Engineer: How does a nanobody grip exposed strands where acidic and basic side chains lie among tyrosines and aliphatic residues? That is the problem posed by our target, a DUF5334 family protein from Campylobacter fetus.

The target sequence is MNRIIFFIIFISINIYAWGGYDYNSGSYIEIEKGNLVRSGRDIEIYDYENKSHRQVEVQSVRSLGGGKTEVEIYDHDSGEYRILEMQR

The starting nanobody is QVQLQESGGGLVQAGGSLRLSCAASGSIFRVKIMGWYRQAPGKQRELLASISSRSNPRYADSVKDRFTISRDNAKNTVYLQINSLKPEDTAVYYCNSIIRDRSGNLGNYWGQGTQVTVSS

Folding the sequences together gives this model.
Amino acid sequence: MNRIIFFIIFISINIYAWGGYDYNSGSYIEIEKGNLVRSGRDIEIYDYENKSHRQVEVQSVRSLGGGKTEVEIYDHDSGEYRILEMQR
Amino acid sequence: QVQLQESGGGLVQAGGSLRLSCAASGSIFRVKIMGWYRQAPGKQRELLASISSRSNPRYADSVKDRFTISRDNAKNTVYLQINSLKPEDTAVYYCNSIIRDRSGNLGNYWGQGTQVTVSS
């Protein structure tokens, strides 16, 4: 009956996420609005494999063209460097 | 094709040292990050060390005072110096890397592993 309200809330939340792929884990990830993705910054990403947010430090950001961005991070939770490829 | 090959494992006495090498070869545009893992019988694979594309190392707490990771980008090779070895360090040691190939594709690559056996 009140089906429309619930769907609108979920759609609004997802509109502002920057999606990408973690090549180390093979998982889809998102960087939500409000994160400044720049070398030396700590940001928060959502990891769909672990269904959790992770705290990461951006090591480098490189535009690849075609809406793709390569982001190298250090993952404070796993202790490893990771490579993400983000897509707009 | 891109492939990783470890070397430098073997049998060593407790208190000894080994230097492991891992060379990447094949259709490589750029080796990005590299790391070393190990797996002992009956245990899960564990991260030992990771090194950034700019050669900044990070270590697991359990090994940070005994192990040193380094890389030679001209040779697409990563090294793990393992010192003050203990019987508990006995495991298969694996190299891992994220590599962009000459077709522009990123891939996650693993070596076949090299056995390190530490006797007392």

Analyst: It has to match charges while covering the nonpolar patches. All structures and binding effects here are computed, not measured. Numbering is sequential along each chain, with no antibody scheme. Substituted residues are always the binder's, and the partners they touch are the target's. Each mutant is compared with the template, the best design so far.

Engineer: Take Ser52Asp + Arg100Tyr. Ser52 in CDR2 rests on target Tyr81, and Arg100 in CDR3 forms salt bridges with Glu70 and Glu85.

Analyst: Computed binding goes down sharply. Tyr100 hydrogen-bonds to Arg62 and Glu70 but cannot replace the salt bridges, and Asp52 brings negative charge near Glu72. Either could be costly.

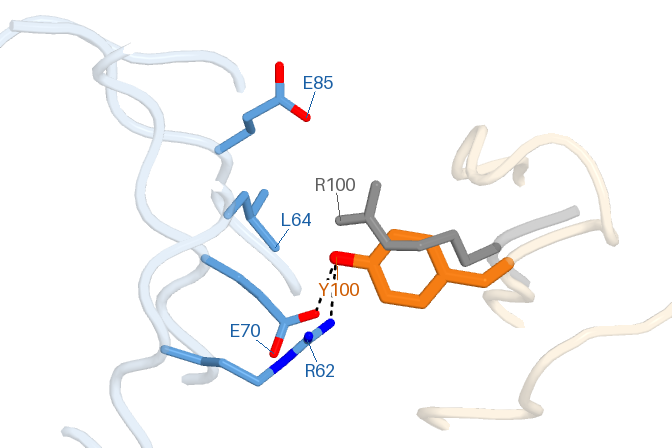
Arg100Tyr with target Arg62, Leu64, Glu70 and Glu85, showing the old side chain in gray, the new in orange and the target's residues in blue. Dashes in these pictures mark polar contacts in a single prediction; some don't hold up in repeat predictions, and the text doesn't count them.

Engineer: What about Arg58Phe + Ile98Ser? Arg58 in CDR2 pairs with target Glu57, lies against Tyr74 and Tyr81, and hydrogen-bonds to the latter. Ile98 in CDR3 contacts Tyr23, Asn24 and Ile83.

Analyst: The pair is predicted to destabilize the complex greatly, leaving no reliable pose. Losing both a charge and a nonpolar contact is a plausible cause.

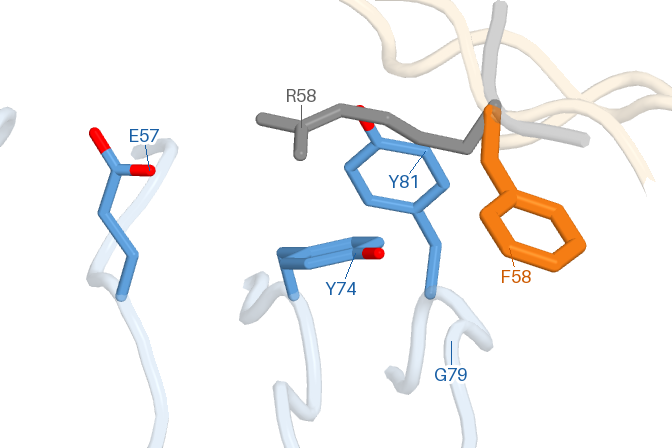
Arg58Phe with target Glu57, Tyr74 and Tyr81.

Engineer: And Ile33Arg + Ser53Gly? Ile33 in CDR1 sits against target Glu72, Tyr81, Arg82 and Ile83, while Ser53 in CDR2 hydrogen-bonds to Glu72.

Analyst: Computed binding goes far down, and the docking is uncertain. Arginine may resist burial here, and glycine has no hydroxyl for Glu72.

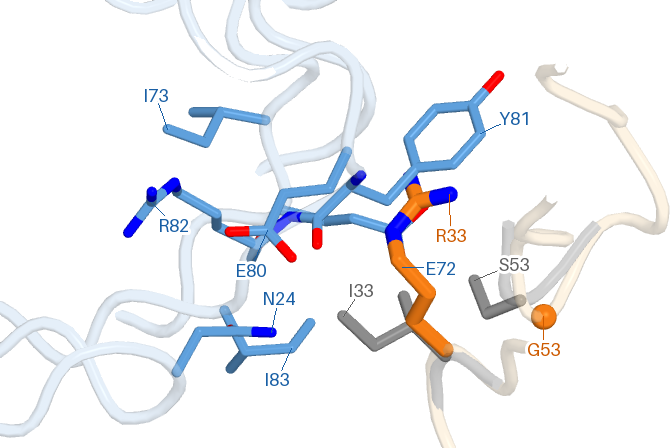
Ile33Arg + Ser53Gly overlaid on the template pose, with target Glu72, Tyr81, Arg82 and Ile83.

Engineer: Consider Ser50Lys + Ser53Arg + Arg54Tyr + Asn96Gly. In CDR2, Ser50 touches target Glu80 and bonds to Tyr81's backbone, Ser53 holds Glu72, and Arg54 grazes Gln59. Asn96 in CDR3 has no steady partner.

Analyst: These are predicted to destabilize the complex severely. No trustworthy pose emerges, though long side chains replacing two serines could crowd the interface.

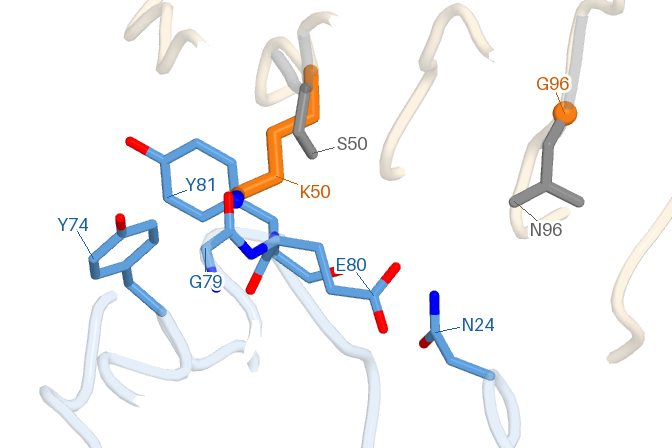
Ser50Lys + Asn96Gly overlaid on the template pose, with target Asn24, Glu80 and Tyr81.

Engineer: How about Lys32Leu + Arg54Glu + Ser55Gly + Arg58Lys? Lys32 in CDR1 pairs with target Glu70 and touches Ile83, but lies near positive Arg62. Arg54 skims Gln59, Ser55 has no lasting contact, and Arg58 spans Glu57 and the tyrosines.

Analyst: Computed binding goes up, and this becomes the template. Leu32 covers Glu70 and Ile83, while binder Arg30 takes up a salt bridge to Glu70. Lys58 keeps both tyrosines but not Glu57, Glu54 grazes Ser60, and binder Tyr37 loses its bond to Glu80. Less repulsion near Arg62 may help, but no substitution is isolated.

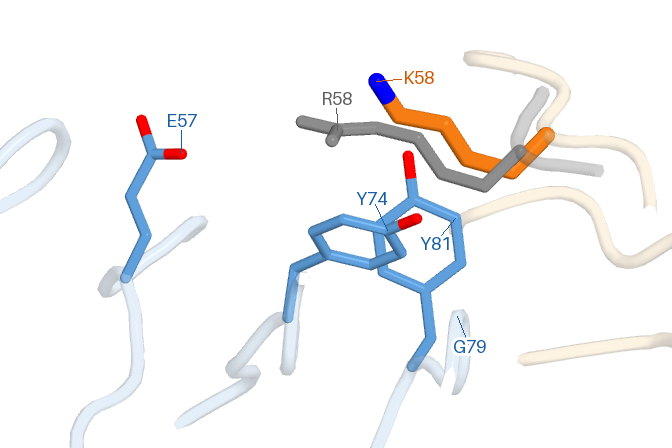
Arg58Lys with target Glu57, Tyr74 and Tyr81.

Engineer: Then Ile51Val + Ile98Glu? Ile51 in CDR2 only brushes target Tyr81; Ile98 meets Tyr23, Asn24 and Ile83.

Analyst: Down goes computed binding, by a wide margin, with no dependable pose. A carboxylate beside Ile83 may be too costly to strip of water.

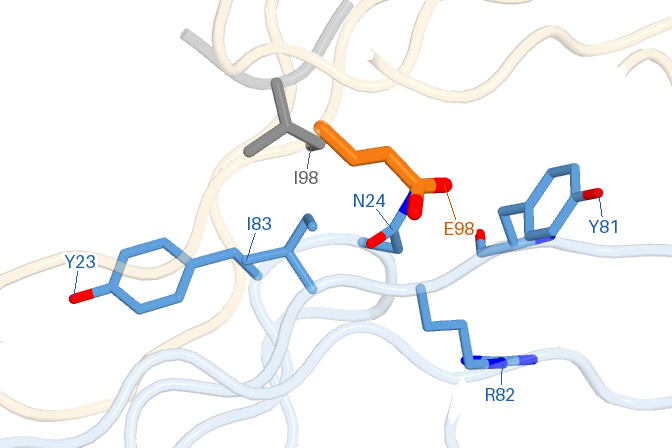
Ile98Glu overlaid on the template pose, with target Tyr23, Asn24 and Ile83.

Engineer: What of Arg100His + Asn108Thr? Arg100 bridges target Glu70 and Glu85, and Asn108 in CDR3 bonds to the backbone of Tyr23 and Asn24.

Analyst: They are predicted to destabilize the complex strongly. His100 scarcely reaches Leu64 and Glu70, and Thr108 keeps only the Tyr23 bond. As with tyrosine, the lost salt bridges are a likely factor.

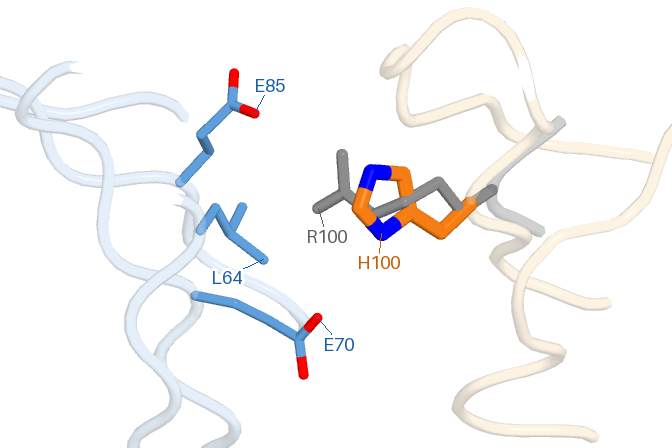
Arg100His with target Leu64, Glu70 and Glu85.

Engineer: Take Phe29Asn + Ile98Gln. Phe29 in CDR1 has no steady partner, and Ile98 lies against target Tyr23, Asn24 and Ile83.

Analyst: This mutant is predicted to stabilize the complex and becomes the template. Gln98 retains Asn24 and Ile83, while Asn29 stays unengaged. Binder Asn56 gains a hydrogen bond to Gln59, and Leu106 shifts from Glu85 to Ile83. Glutamine, longer than serine and neutral unlike glutamate, may suit this partly polar spot, though Asn29 could contribute.

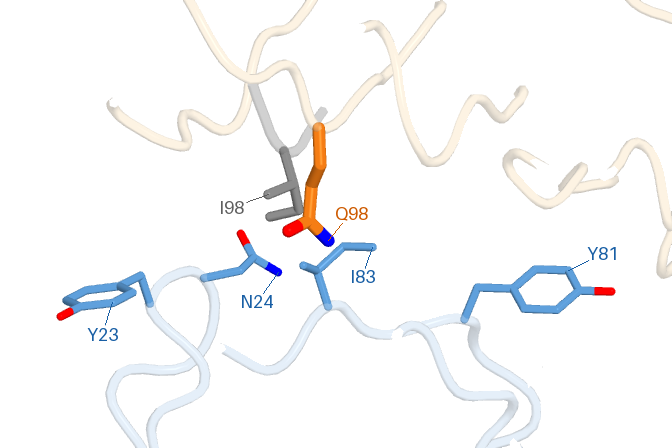
Ile98Gln with target Tyr23, Asn24 and Ile83.

Engineer: And Ser52Val + Leu106Ile? Ser52 leans on target Tyr81, and Leu106 in CDR3 on Ile83.

Analyst: Computed binding goes down steeply. Val52 touches Gln59, Glu72 and Tyr81, while Ile106 trades Ile83 for Tyr23. Branching near the backbone may fit poorly at either position.

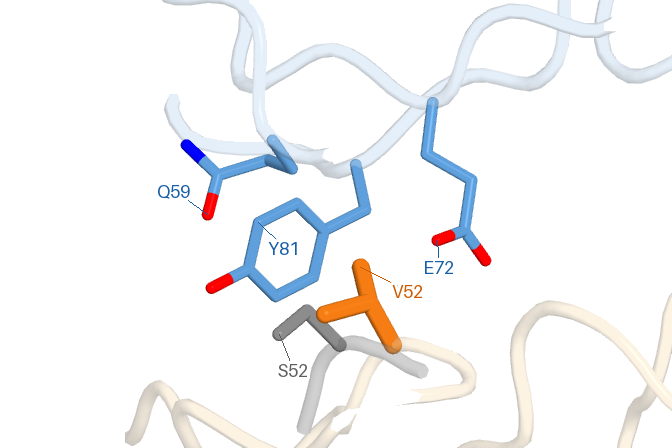
Ser52Val with target Gln59, Glu72 and Tyr81.

Engineer: Suppose it is Ser52Val + Leu106Ala, at those same contacts?

Analyst: Again computed binding goes far down. Val52 touches only Tyr81, Ala106 loses contact, and hydrogen bonds from binder Ser53's backbone and Asn56 to Glu72 and Gln59 disappear. Both mutants carry valine and uncover Ile83 at position 106, so the causes remain entangled.

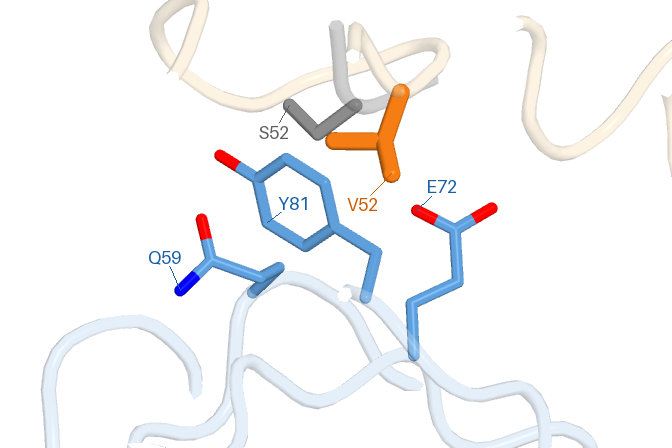
Ser52Val with target Gln59, Glu72 and Tyr81.

Engineer: What about Ile33Glu + Ile51Phe + Ser53Lys + Lys58Ile? Ile33 covers target Tyr81 through Ile83, Ile51 grazes Tyr81, Ser53 bonds to Glu72 through side chain and backbone, and Lys58 lies on Tyr74 and Tyr81.

Analyst: The set is predicted to destabilize the complex heavily, and its placement is unresolved. An acid near Glu72 and the loss of Ser53's hydroxyl are both suspects.

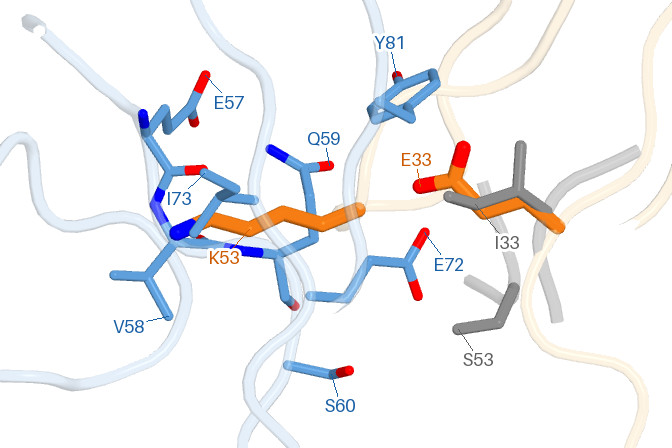
Ile33Glu + Ser53Lys overlaid on the template pose, with target Gln59, Glu72 and Tyr81.

Engineer: Consider Leu32His + Lys58Glu. Leu32 touches target Glu70 and Ile83, and Lys58 the two tyrosines.

Analyst: Computed binding goes down drastically, without a credible pose. Glu58 would face aromatic rings and nearby acids, and histidine may cover Ile83 less well.

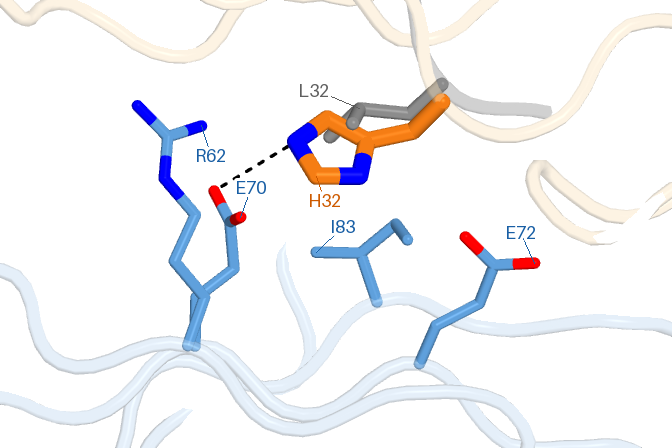
Leu32His with target Arg62, Glu70, Glu72 and Ile83.

Engineer: And Lys58Gln + Leu106Arg, where Lys58 meets target Tyr74 and Tyr81, and Leu106 meets Ile83?

Analyst: This is predicted to destabilize the complex greatly. Yet Gln58 keeps both tyrosines, and Arg106 touches Tyr23 and Ile83, so contacts alone don't explain it. Charge lost at 58 or added at 106 might.

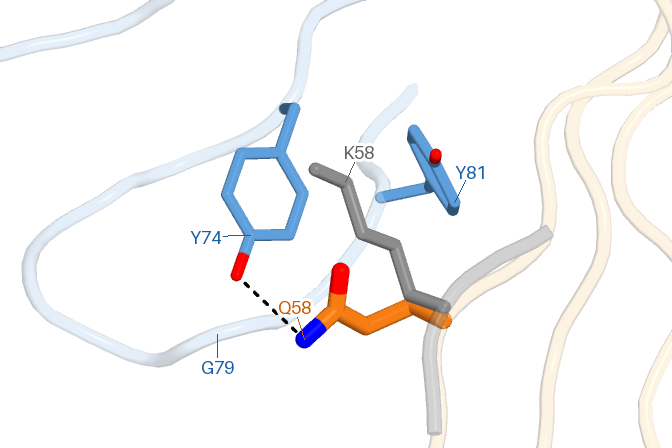
Lys58Gln with target Tyr74, Gly79 and Tyr81.

Engineer: How about Leu32Ala + Ser50Ile? Leu32 covers target Glu70 and Ile83; Ser50 now just brushes Tyr81.

Analyst: Computed binding goes down a long way, with no settled pose. Alanine may leave a gap, while isoleucine may crowd Tyr81.

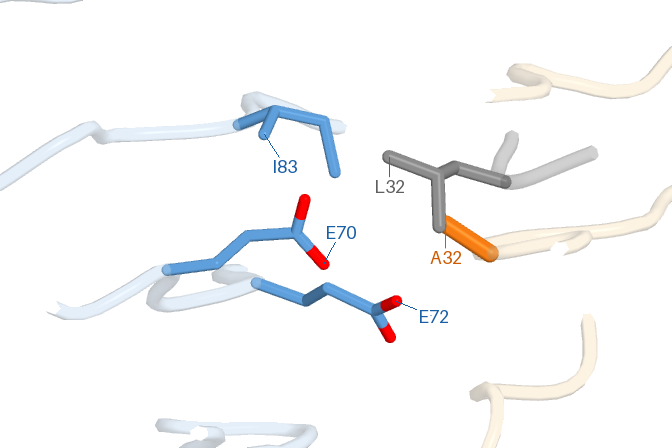
Leu32Ala with target Glu70, Glu72 and Ile83.

Engineer: Take Leu32Ile + Ser50Phe + Lys58Asp + Leu106Ala. Both leucines touch target Ile83, with Ser50 and Lys58 beside Tyr81.

Analyst: Together they are predicted to destabilize the complex severely. The docking is too uncertain to assign blame, although bulk at 50 and acid at 58 echo earlier losses.

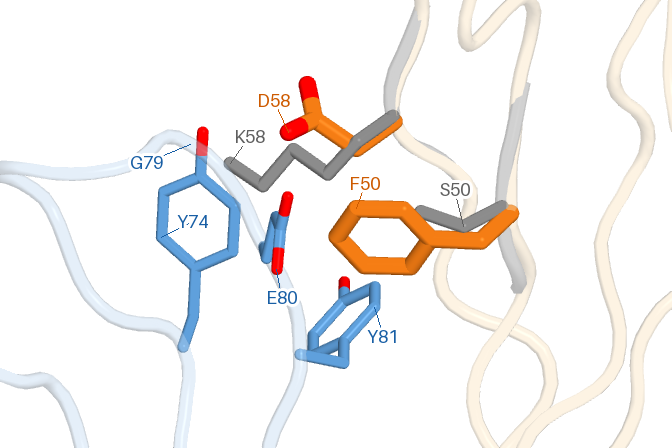
Lys58Asp + Ser50Phe overlaid on the template pose, with target Tyr74, Glu80 and Tyr81.

Engineer: What of Ile33Tyr + Ser52Ala? Ile33 contacts target Tyr81, Arg82 and Ile83, and Ser52 contacts Tyr81.

Analyst: Computed binding goes up, giving a new template. Tyr33 keeps those partners and adds a backbone hydrogen bond with Glu72. Ala52 touches Gln59 and Tyr81, and binder Ser50 settles against Tyr81, though Asn108 loses its bond to Asn24. A broad ring beside a small neutral residue may fit these strands more closely.

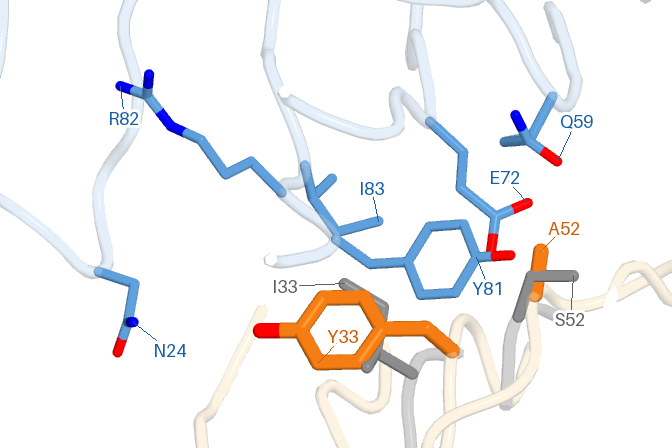
Ile33Tyr + Ser52Ala with target Gln59, Glu72, Tyr81, Arg82 and Ile83.

Engineer: And Arg30Lys + Ser53Gly + Glu54Asp + Asn56Gly? Arg30 in CDR1 pairs with target Glu70 beside Arg62. In CDR2, Ser53 bonds to Glu72, Glu54 skims Gln59 and Ser60, and Asn56 bonds to Gln59 and Tyr81.

Analyst: Computed binding goes down sharply, and no convincing pose remains. The glycines remove hydrogen-bonding side chains and may loosen the loop.

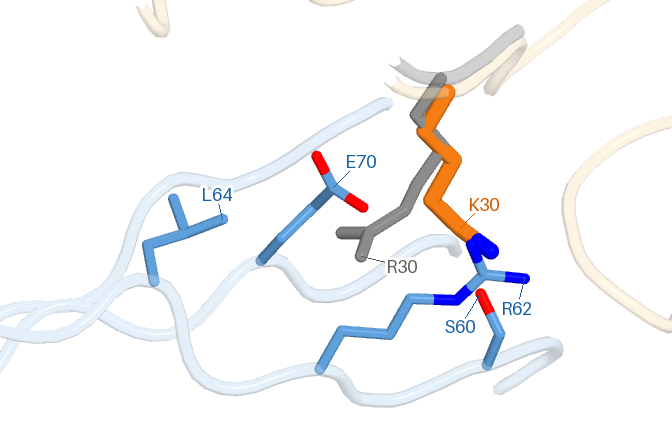
Arg30Lys overlaid on the template pose, with target Arg62, Leu64 and Glu70.

Engineer: Which design comes out best?

Analyst: The one carrying Phe29Asn + Lys32Leu + Ile33Tyr + Ser52Ala + Arg54Glu + Ser55Gly + Arg58Lys + Ile98Gln. Its computed binding is far above the starting nanobody's, with a confidently modelled interface.

Its sequence is QVQLQESGGGLVQAGGSLRLSCAASGSINRVLYMGWYRQAPGKQRELLASIASEGNPKYADSVKDRFTISRDNAKNTVYLQINSLKPEDTAVYYCNSQIRDRSGNLGNYWGQGTQVTVSS

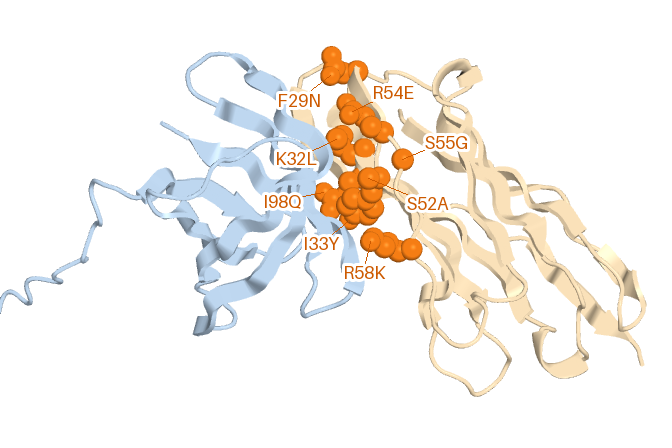
The final complex, with target pale blue, binder pale orange and side chains that differ from the start as orange spheres.

Engineer: So what does this target want?

Analyst: The predictions favor covering target Ile83 with binder Leu32, Tyr33, Gln98 and Leu106. Around target Tyr81, they favor Tyr33, small residues at binder 50 and 52, and a long cation at 58 that also reaches Tyr74. Binder Arg30 and Arg100 answer target Glu70, with Arg100 also holding Glu85, while Ser53 and Asn56 hydrogen-bond to Glu72 and Gln59.

They disfavor bulk at binder 50, valine or aspartate at 52, charge at 33, acids at 58 or 98, and replacing Ser53, Arg100 or Leu106. Every mutant combines substitutions, so each single-position preference remains an inference.